Side-chain changes in a minibinder against Aste57867_10772

The target is the Aste57867_10772 protein from Saprolegniaceae, and the binder is a helical miniprotein of 92 residues. All structures and binding effects described here are computed predictions, not measurements.

Target sequence: MFGRRVWTTRLFSSRISIPVRQSGGTTPRKRSVQPLLRPEQFNALSATFLDRVEQAIEPLHPPMNEVFRVTRASNPDSLTIALAAHEFTLQVLGKRQKIELVSPISGSRTYIYNTKTTRWEDETDAHDIEGLLTRDLMRLCSGVPGF

Starting design: QDAEEFLNYTEKFLKKSKENHKKGKATKKQLKKNLRALAKAVKFLFDYLGEDSSKYMKKLKKLEEGSASADKQLKAIEKALKKLRKIIKKQQ

Predicted starting complex, target first:
């Protein structure tokens, strides 16, 4: 019933250039492409993404939904979206360079930043986090996130 | 059918935005954010369907920049959603 393909459009893309990070010292001779980001770059990208979520869900605050509350926390950087009987959490997993989403509908999913698409994509099936958030929020409250 | 589901939710969002505006429940700032999200949803639907949005997006931008009334902007969104519904029906 839910088609995740609806959420993978140019409307959600951005241009972010991220240098390929080299750890200090020697690279392995048979090294494949390393997707690791510098910690500072990852922190900026993840914080920017949480900011983008906060702004996209601004239309969902009262009076659009009577019970809708958003809390941003640090250490770790995280966002909690509380609806009447439901709660979404986004948590930055800095050591693993991932973002964990816990959705009341979709459960726990883990996302990695794809430098080629400039999107946060599910590490197992590459589905876009903004599309999933949009669908799940539309199903649980009034309004459409403005990603 | 995913596009139709998204359109249905966008139409409900428009209806609630109009209701809150008429009842004086939404501030000007809140309504401005609603209108921007609605415009993004309209553009997304056109792009997803492979259809040209330029006529509708140009009108929406002109109304926003010209500080047109909320009623005019909401009506322009409604016209775009009606067009999108026709497009979806034709593709089925």
């Amino acid at each position: 019933m839910f088609g995740r393909r609806v959420w993978t459009t140019r409307l959600f893309s951005s241009r972010i250039s991220i240098p390929v990070r080299q750890s200090g010292g020697t690279t392995p001779r048979k090294r494949s492409v390393q997707p690791l980001l510098r910690p500072e770059q990852f922190n900026a990208l993840s914080a920017t993404f949480l900011d983008r979520v906060e702004q996209a869900i601004e239309p969902l605050h009262p009076p659009m939904n009577e019970v809708f509350r958003v809390t941003r926390a640090s250490n770790p950087d995280s966002l909690t979206i509380a609806l009447a009987a439901h709660e979404f959490t986004l948590q930055v997993l800095g050591k693993r360079q991932k973002i964990e989403l816990v959705s009341p509908i979709s459960g726990s999913r883990t996302y990695i930043y794809n430098t080629k698409t400039t999107r946060w994509e599910d590490e197992t099936d590459a589905h876009d986090i903004e599309g999933l958030l949009t669908r799940d929020l539309m199903r649980l409250c009034s309004g459409v996130p403005g990603f | 059918q995913d596009a139709e589901e998204f359109l249905n939710y966008t139409e409900k969002f428009l209806k609630k935005s109009k209701e809150n505006h008429k009842k004086g429940k939404a501030t000007k700032k809140q309504l401005k954010k609603n209108l921007r999200a609605l415009a993004k949803a309209v553009k997304f639907l056109f792009d997803y369907l492979g259809e040209d949005s330029s006529k509708y997006m140009k009108k929406l931008k002109k109304l926003e920049e010209g500080s047109a009334s909320a009623d005019k902007q909401l009506k322009a969104i409604e016209k775009a959603l009606k067009k999108l519904r026709k497009i979806i029906k034709k593709q089925q």

The starting design meets the target mainly through two helices. On the first, binder E5 forms a salt bridge with target R139. Binder F6 lies against target W7, M138 and V144, binder Y9 against target M138 and R139, and binder F13 against target M64, G143 and V144. Farther along, binder K16 touches target M64 and hydrogen-bonds to its backbone, while binder N20 and the loop residue K25 meet target P63.

On the second helix, binder Q30 and K40 hydrogen-bond to the backbone of target P62 and G146, respectively. Binder K33 pairs with target E58, and binder F44 rests on target W7, L11 and F12. Each mutant below changes the binder and is built from, and compared with, the best design so far.

1. Computed against the starting design, Y9F is about neutral for binding. The pose shifts, but phenylalanine covers target M138 and R139 as tyrosine does, which suggests that the hydroxyl adds little to this contact. Y9 stays.

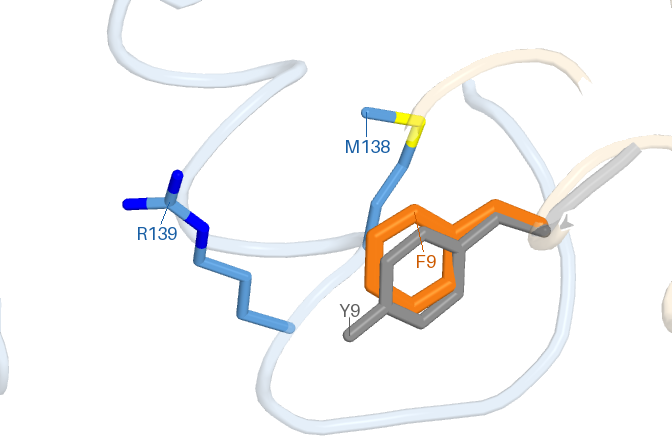
Y9F beside target M138 and R139, with the old binder laid onto the new pose; in close-ups the old side chain is gray, the new one orange and target residues blue. The close-ups each come from a single predicted structure, whose polar contacts are dashed; a bond that most other predictions lack is treated as absent in the text.

2. Should E5D be made, recognition of the target is predicted to deteriorate sharply. Glutamate forms a salt bridge with target R139, and aspartate offers the same charge on a side chain one carbon shorter. The mutant cannot be placed reliably on the target, so the contacts do not reveal the cause. Aspartate's poorer fit in helices is one possibility. E5 stays.

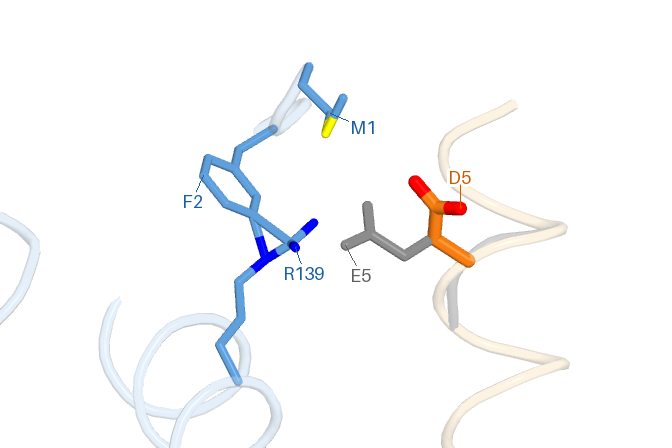
E5D laid onto the earlier design's pose, with target M1, F2 and R139.

3. Carrying F44M, the binder is expected to attach much less firmly. The phenylalanine on the second helix lies against target W7, L11 and F12, whereas the methionine mutant has no dependable pose. Both side chains are hydrophobic, but a flexible chain may be a poor substitute for a broad, rigid ring. The change is dropped.

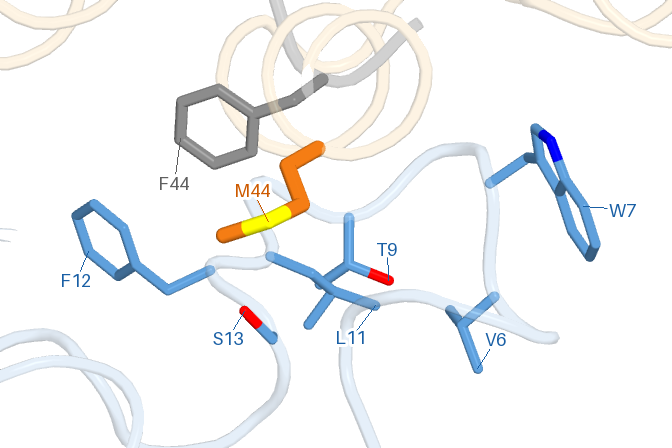
F44M among target residues including W7, L11 and F12.

4. For D2H, the computed verdict is strongly detrimental. Binder D2 has no lasting contact with the target, and the mutant's placement is uncertain, so contacts do not explain the loss. An acidic residue near the start of a helix often stabilizes it, and histidine may give up that benefit. D2 is kept.

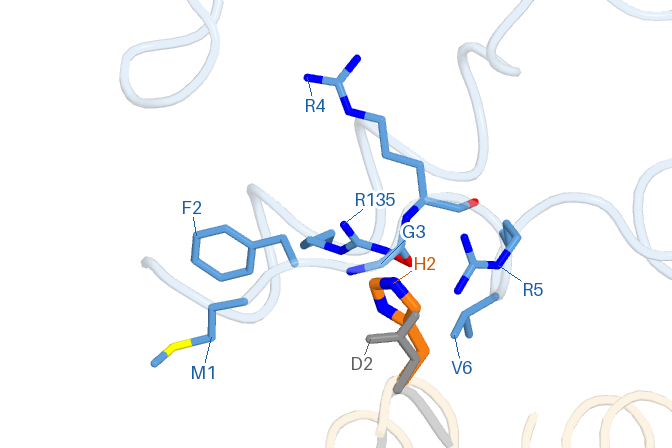
D2H laid onto the earlier design's pose, with target residues including R4, R5 and R135.

5. Assuming the binder acquires K33L, the modelled complex is less stable. Lysine on the second helix both lies along target E58 and forms a salt bridge with it. Leucine keeps the touch but loses the charge pairing, and a wholly nonpolar side chain is plausibly a poorer neighbour for a carboxylate. K33 stays.

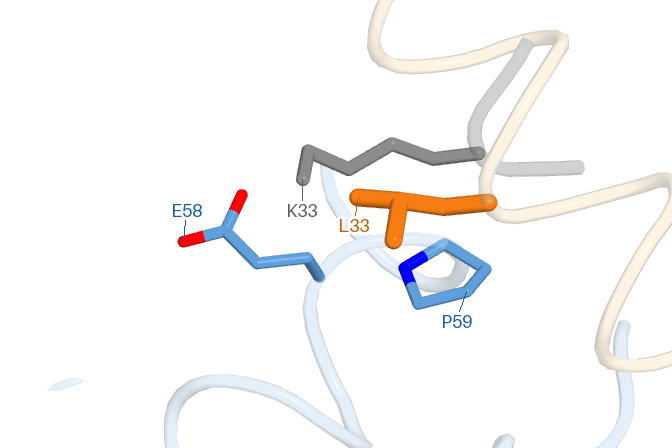
K33L with target E58 and P59.

6. Set against the starting design, N20L is computed to be positive for binding. Asparagine, late in the first helix, meets only target P63, while leucine meets both P63 and M64. A branched hydrophobic side chain probably suits this nonpolar loop surface better than an amide does. Elsewhere, binder Q30 moves its backbone hydrogen bond from target P62 to P59 and comes against target P63. Binder K25 loses its hold on target P63, and binder F44 leaves target F12. N20L is carried forward.

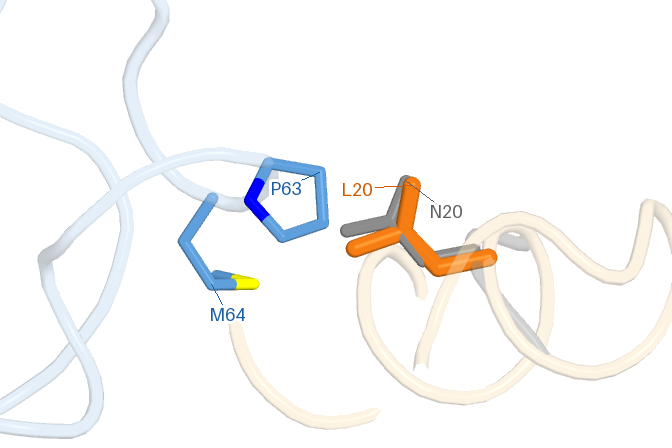
N20L with target P63 and M64.

7. Should F6W be made, predicted recognition deteriorates severely. In the best design so far, binder F6 sits against target M138 and V144, and with tryptophan no trustworthy arrangement emerges. The larger double ring may not fit this hydrophobic spot, though an uncertain pose cannot confirm a clash. F6 is kept.

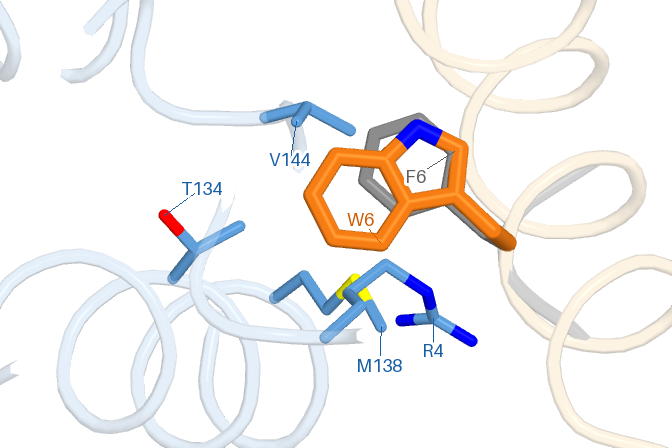
F6W laid onto the earlier design's pose, with target R4, T134, M138 and V144.

8. Carrying K33H, the binder is predicted to hold the target far less firmly. The salt bridge to target E58 disappears, and in a shifted pose histidine touches target P59 and hydrogen-bonds to the backbone of target V144. Binder Q30 trades target P63 for P59, and binder F44 gains target W7. However, binder F6 loses target V144, and binder K40 loses its hydrogen bond to target G146. The new contacts apparently do not repay those given up. K33 stays.

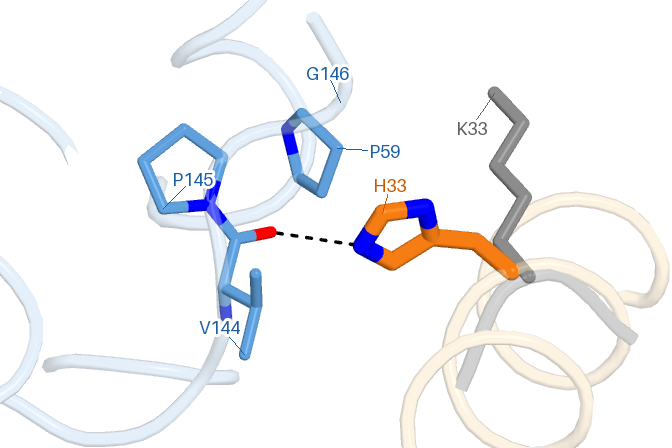
K33H with target P59, V144, P145 and G146, the old binder laid onto the new pose.

9. The predicted verdict on F13Y is strongly detrimental. Binder F13, in the middle of the first helix, nestles against target M64, G143 and V144, but the mutant has no reliable placement. Tyrosine adds only a hydroxyl, so this largely nonpolar site may lack either room or a partner for it. The change is dropped.

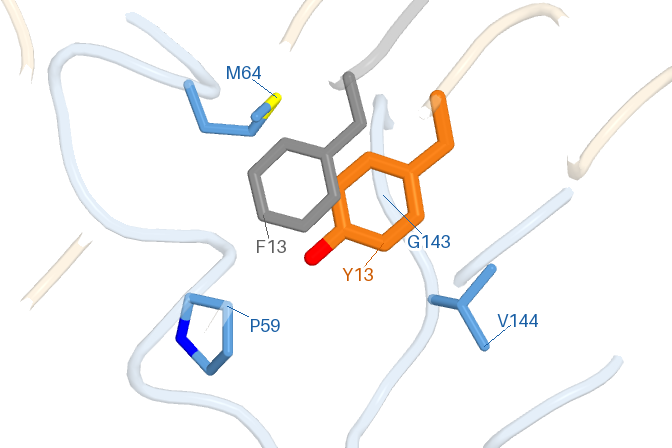
F13Y with target P59, M64, G143 and V144.

10. Assuming the binder acquires F13V, the complex is expected to be less stable. Valine still touches target G143 and V144 but no longer reaches M64. As the pose shifts, binder A37 gains target V144 while binder F6 loses it, and binder Q30 leaves target P63 and returns its hydrogen bond from target P59 to P62. Together with F13Y, this suggests a site that needs a side chain both large and nonpolar. F13 stays.

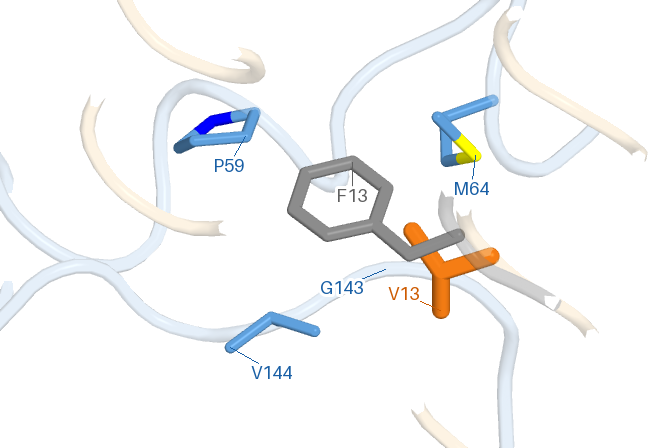
F13V with target P59, M64, G143 and V144.

11. Computed against the best design so far, L35F is positive for binding. Neither leucine nor phenylalanine at this second-helix position keeps contact with the target, so the interface offers no explanation. The ring might improve packing within the binder itself. L35F is carried forward with N20L.

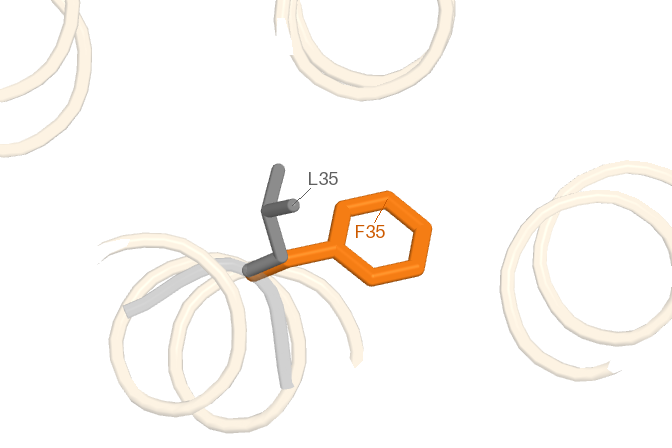
L35F, with no target residue close enough to be drawn.

12. Should L20M be made, recognition is expected to deteriorate greatly. Methionine meets target P63 and M64 just as leucine does, but the pose shifts and binder Q30 loses its contact with target P63. Those differences hardly account for so large a loss. Hydrophobicity alone seems insufficient here, and an unbranched, flexible chain may seat the helix less well. L20 stays.

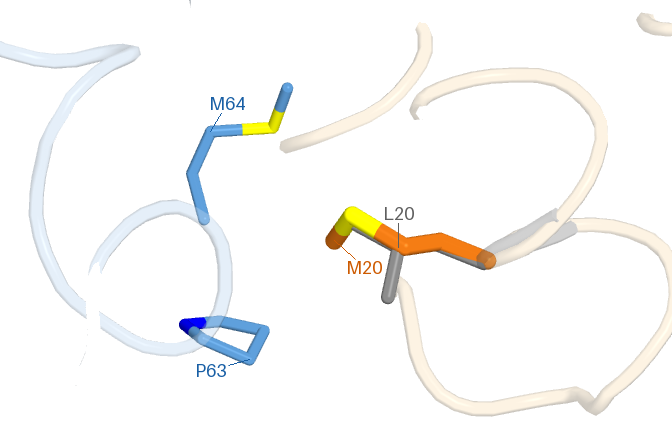
L20M with target P63 and M64, the old binder laid onto the new pose.

13. Carrying N34Y, the binder is predicted to attach more firmly. Asparagine on the second helix only grazes target P59 and M64, whereas tyrosine lies against both. Aromatic rings pair well with proline and methionine, and this one probably fills space that the small amide leaves open. Binder Q30 also moves its backbone hydrogen bond from target P59 to P62 and comes off target P63. The best design so far becomes N20L+N34Y+L35F.

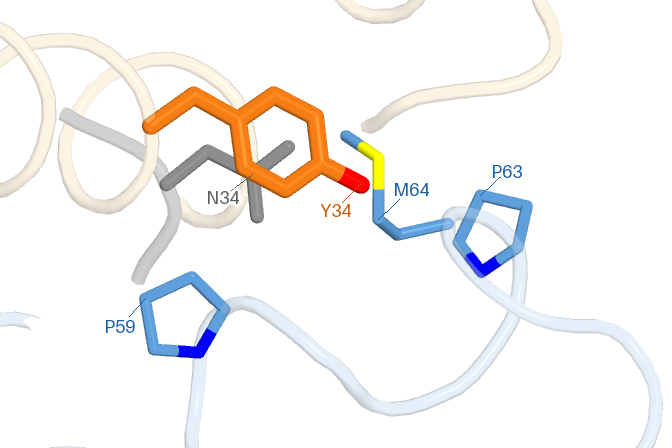
N34Y with target P59, P63 and M64.

14. For L20V, the computed verdict is essentially inconsequential. Valine keeps target P63 and gives up M64, while binder K25 settles back against target P63. In this design, then, reaching M64 from binder position 20 seems dispensable. What valine shares with leucine, unlike asparagine or methionine, is a branched hydrocarbon side chain. L20 is kept.

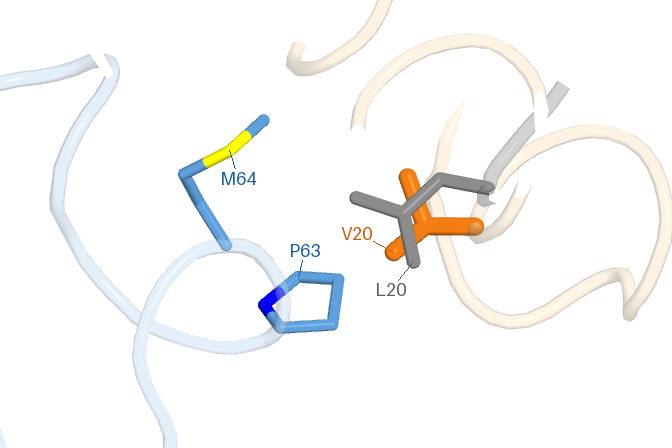
L20V with target P63 and M64.

15. Assuming the binder acquires Y9L, the predicted complex is less stable. Leucine retains target M138 but loses R139, and the pose shifts. Since tyrosine and phenylalanine each cover both residues, the useful feature is probably a flat ring that can lie along the arginine as well as the methionine. Y9 stays.

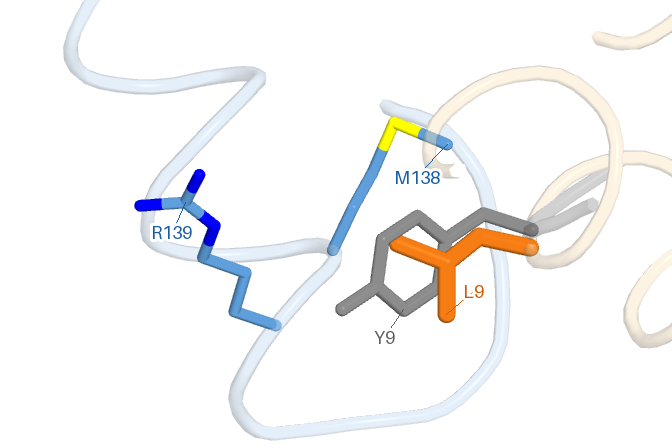
Y9L with target M138 and R139.

16. Compared with the best design so far, K25L is computed to be roughly flat for binding. In this design the loop lysine only brushes target P63, and leucine does no more, although the pose shifts. The position seems too peripheral for added hydrophobicity to help. K25 stays.

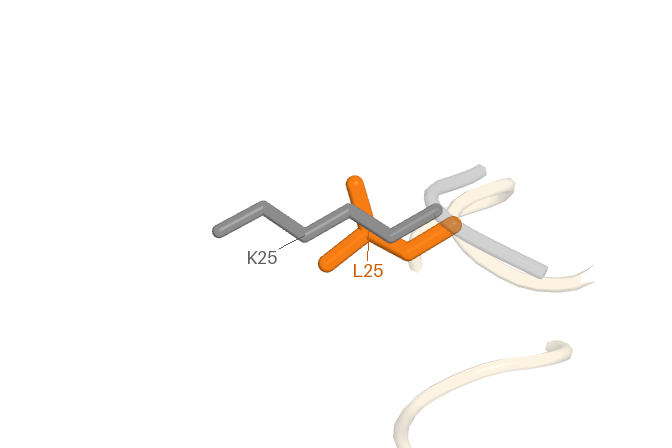
K25L, with no target residue close enough to be drawn.

17. Should E5V be made, predicted recognition continues almost unaltered. The salt bridge to target R139 is lost and valine finds no regular partner on the target, while binder Q30 gains a contact with target P63. The bridge therefore appears dispensable in this design. The large loss with E5D may reflect something particular to aspartate, or to the earlier design that carries it. E5 is kept.

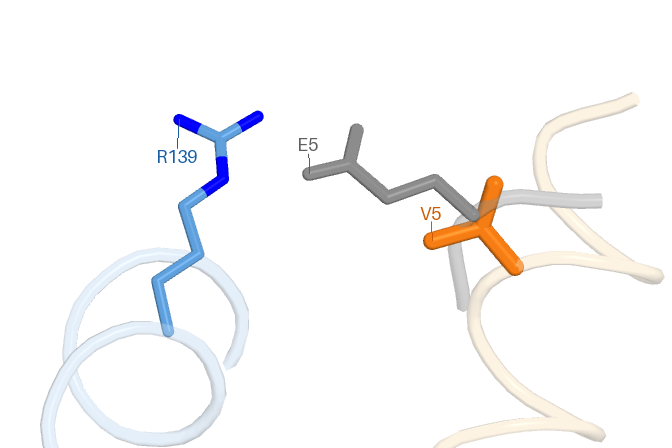
E5V with target R139.

18. Carrying K33Y, the binder is expected to attach about as firmly as before. Tyrosine gives up the salt bridge but, in a shifted pose, lies against both target E58 and P59. This broader contact may offset the lost charge pairing, whereas leucine touches only E58 and histidine leaves it. Those two mutants come from earlier designs, so the comparison is imperfect. K33 stays.

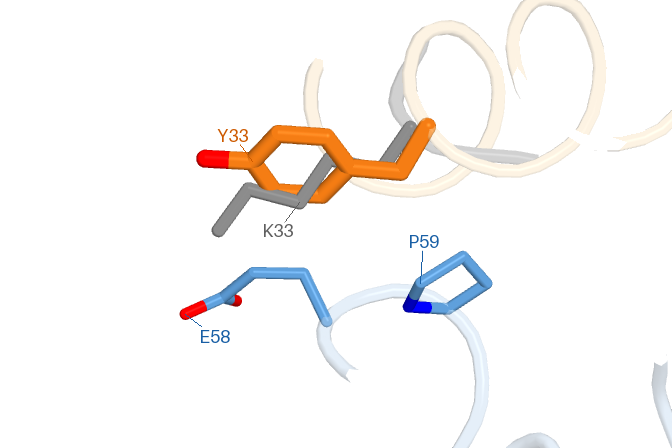
K33Y with target E58 and P59.

19. The predicted verdict on D71E is that it makes little difference. The position lies on the binder's fourth helix, where neither acidic side chain has a persistent contact with the target. The pose shifts, but a change that preserves charge away from the interface has little obvious means of helping. D71 stays.

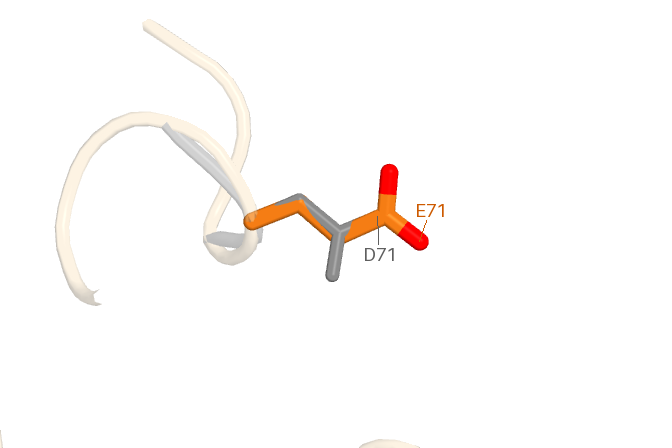
D71E with the old binder laid onto the new pose and no target residue close enough to be drawn.

The best design overall is N20L+N34Y+L35F. It ranks far above the starting design in predicted binding, and its interface is modelled with confidence.

Final design: QDAEEFLNYTEKFLKKSKELHKKGKATKKQLKKYFRALAKAVKFLFDYLGEDSSKYMKKLKKLEEGSASADKQLKAIEKALKKLRKIIKKQQ

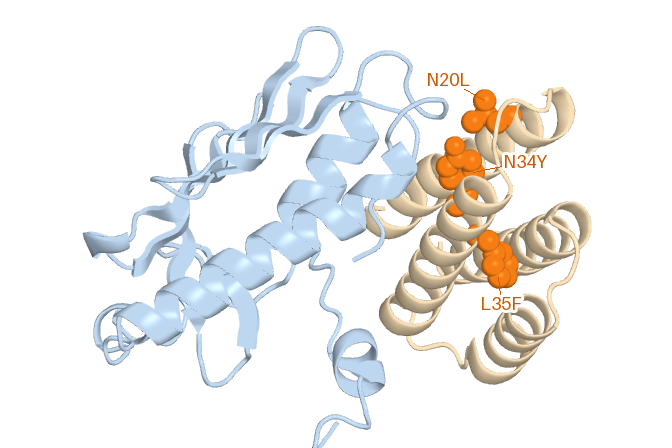
The whole final complex, with the target pale blue, the binder pale orange and the side chains of N20L+N34Y+L35F as orange spheres.

Against this target, the predictions favor a binder that covers the nonpolar surface of target P59, P63, M64, M138 and V144 with closely fitted side chains. On the binder's first helix, that means phenylalanine at 6 and 13, an aromatic ring at 9 to span target M138 and R139, and leucine or valine at 20 against target P63. On the second helix, they favor tyrosine at 34 against target P59 and M64, and lysine or tyrosine at 33 beside target E58. Binder Q30 and K40 add hydrogen bonds to the target backbone, though no mutant tests them directly. Phenylalanine is also preferred at binder positions 35 and 44, although neither has a lasting target contact in the final model.

The predictions argue against tryptophan at binder position 6, tyrosine or valine at 13, leucine at 9, methionine at 20 or 44, leucine or histidine at 33, histidine at 2 and aspartate at 5. Several of these look conservative, yet the salt bridges at binder positions 5 and 33 can each be given up for a suitable replacement. In these models, the shape of a side chain appears to matter at least as much as its chemical class.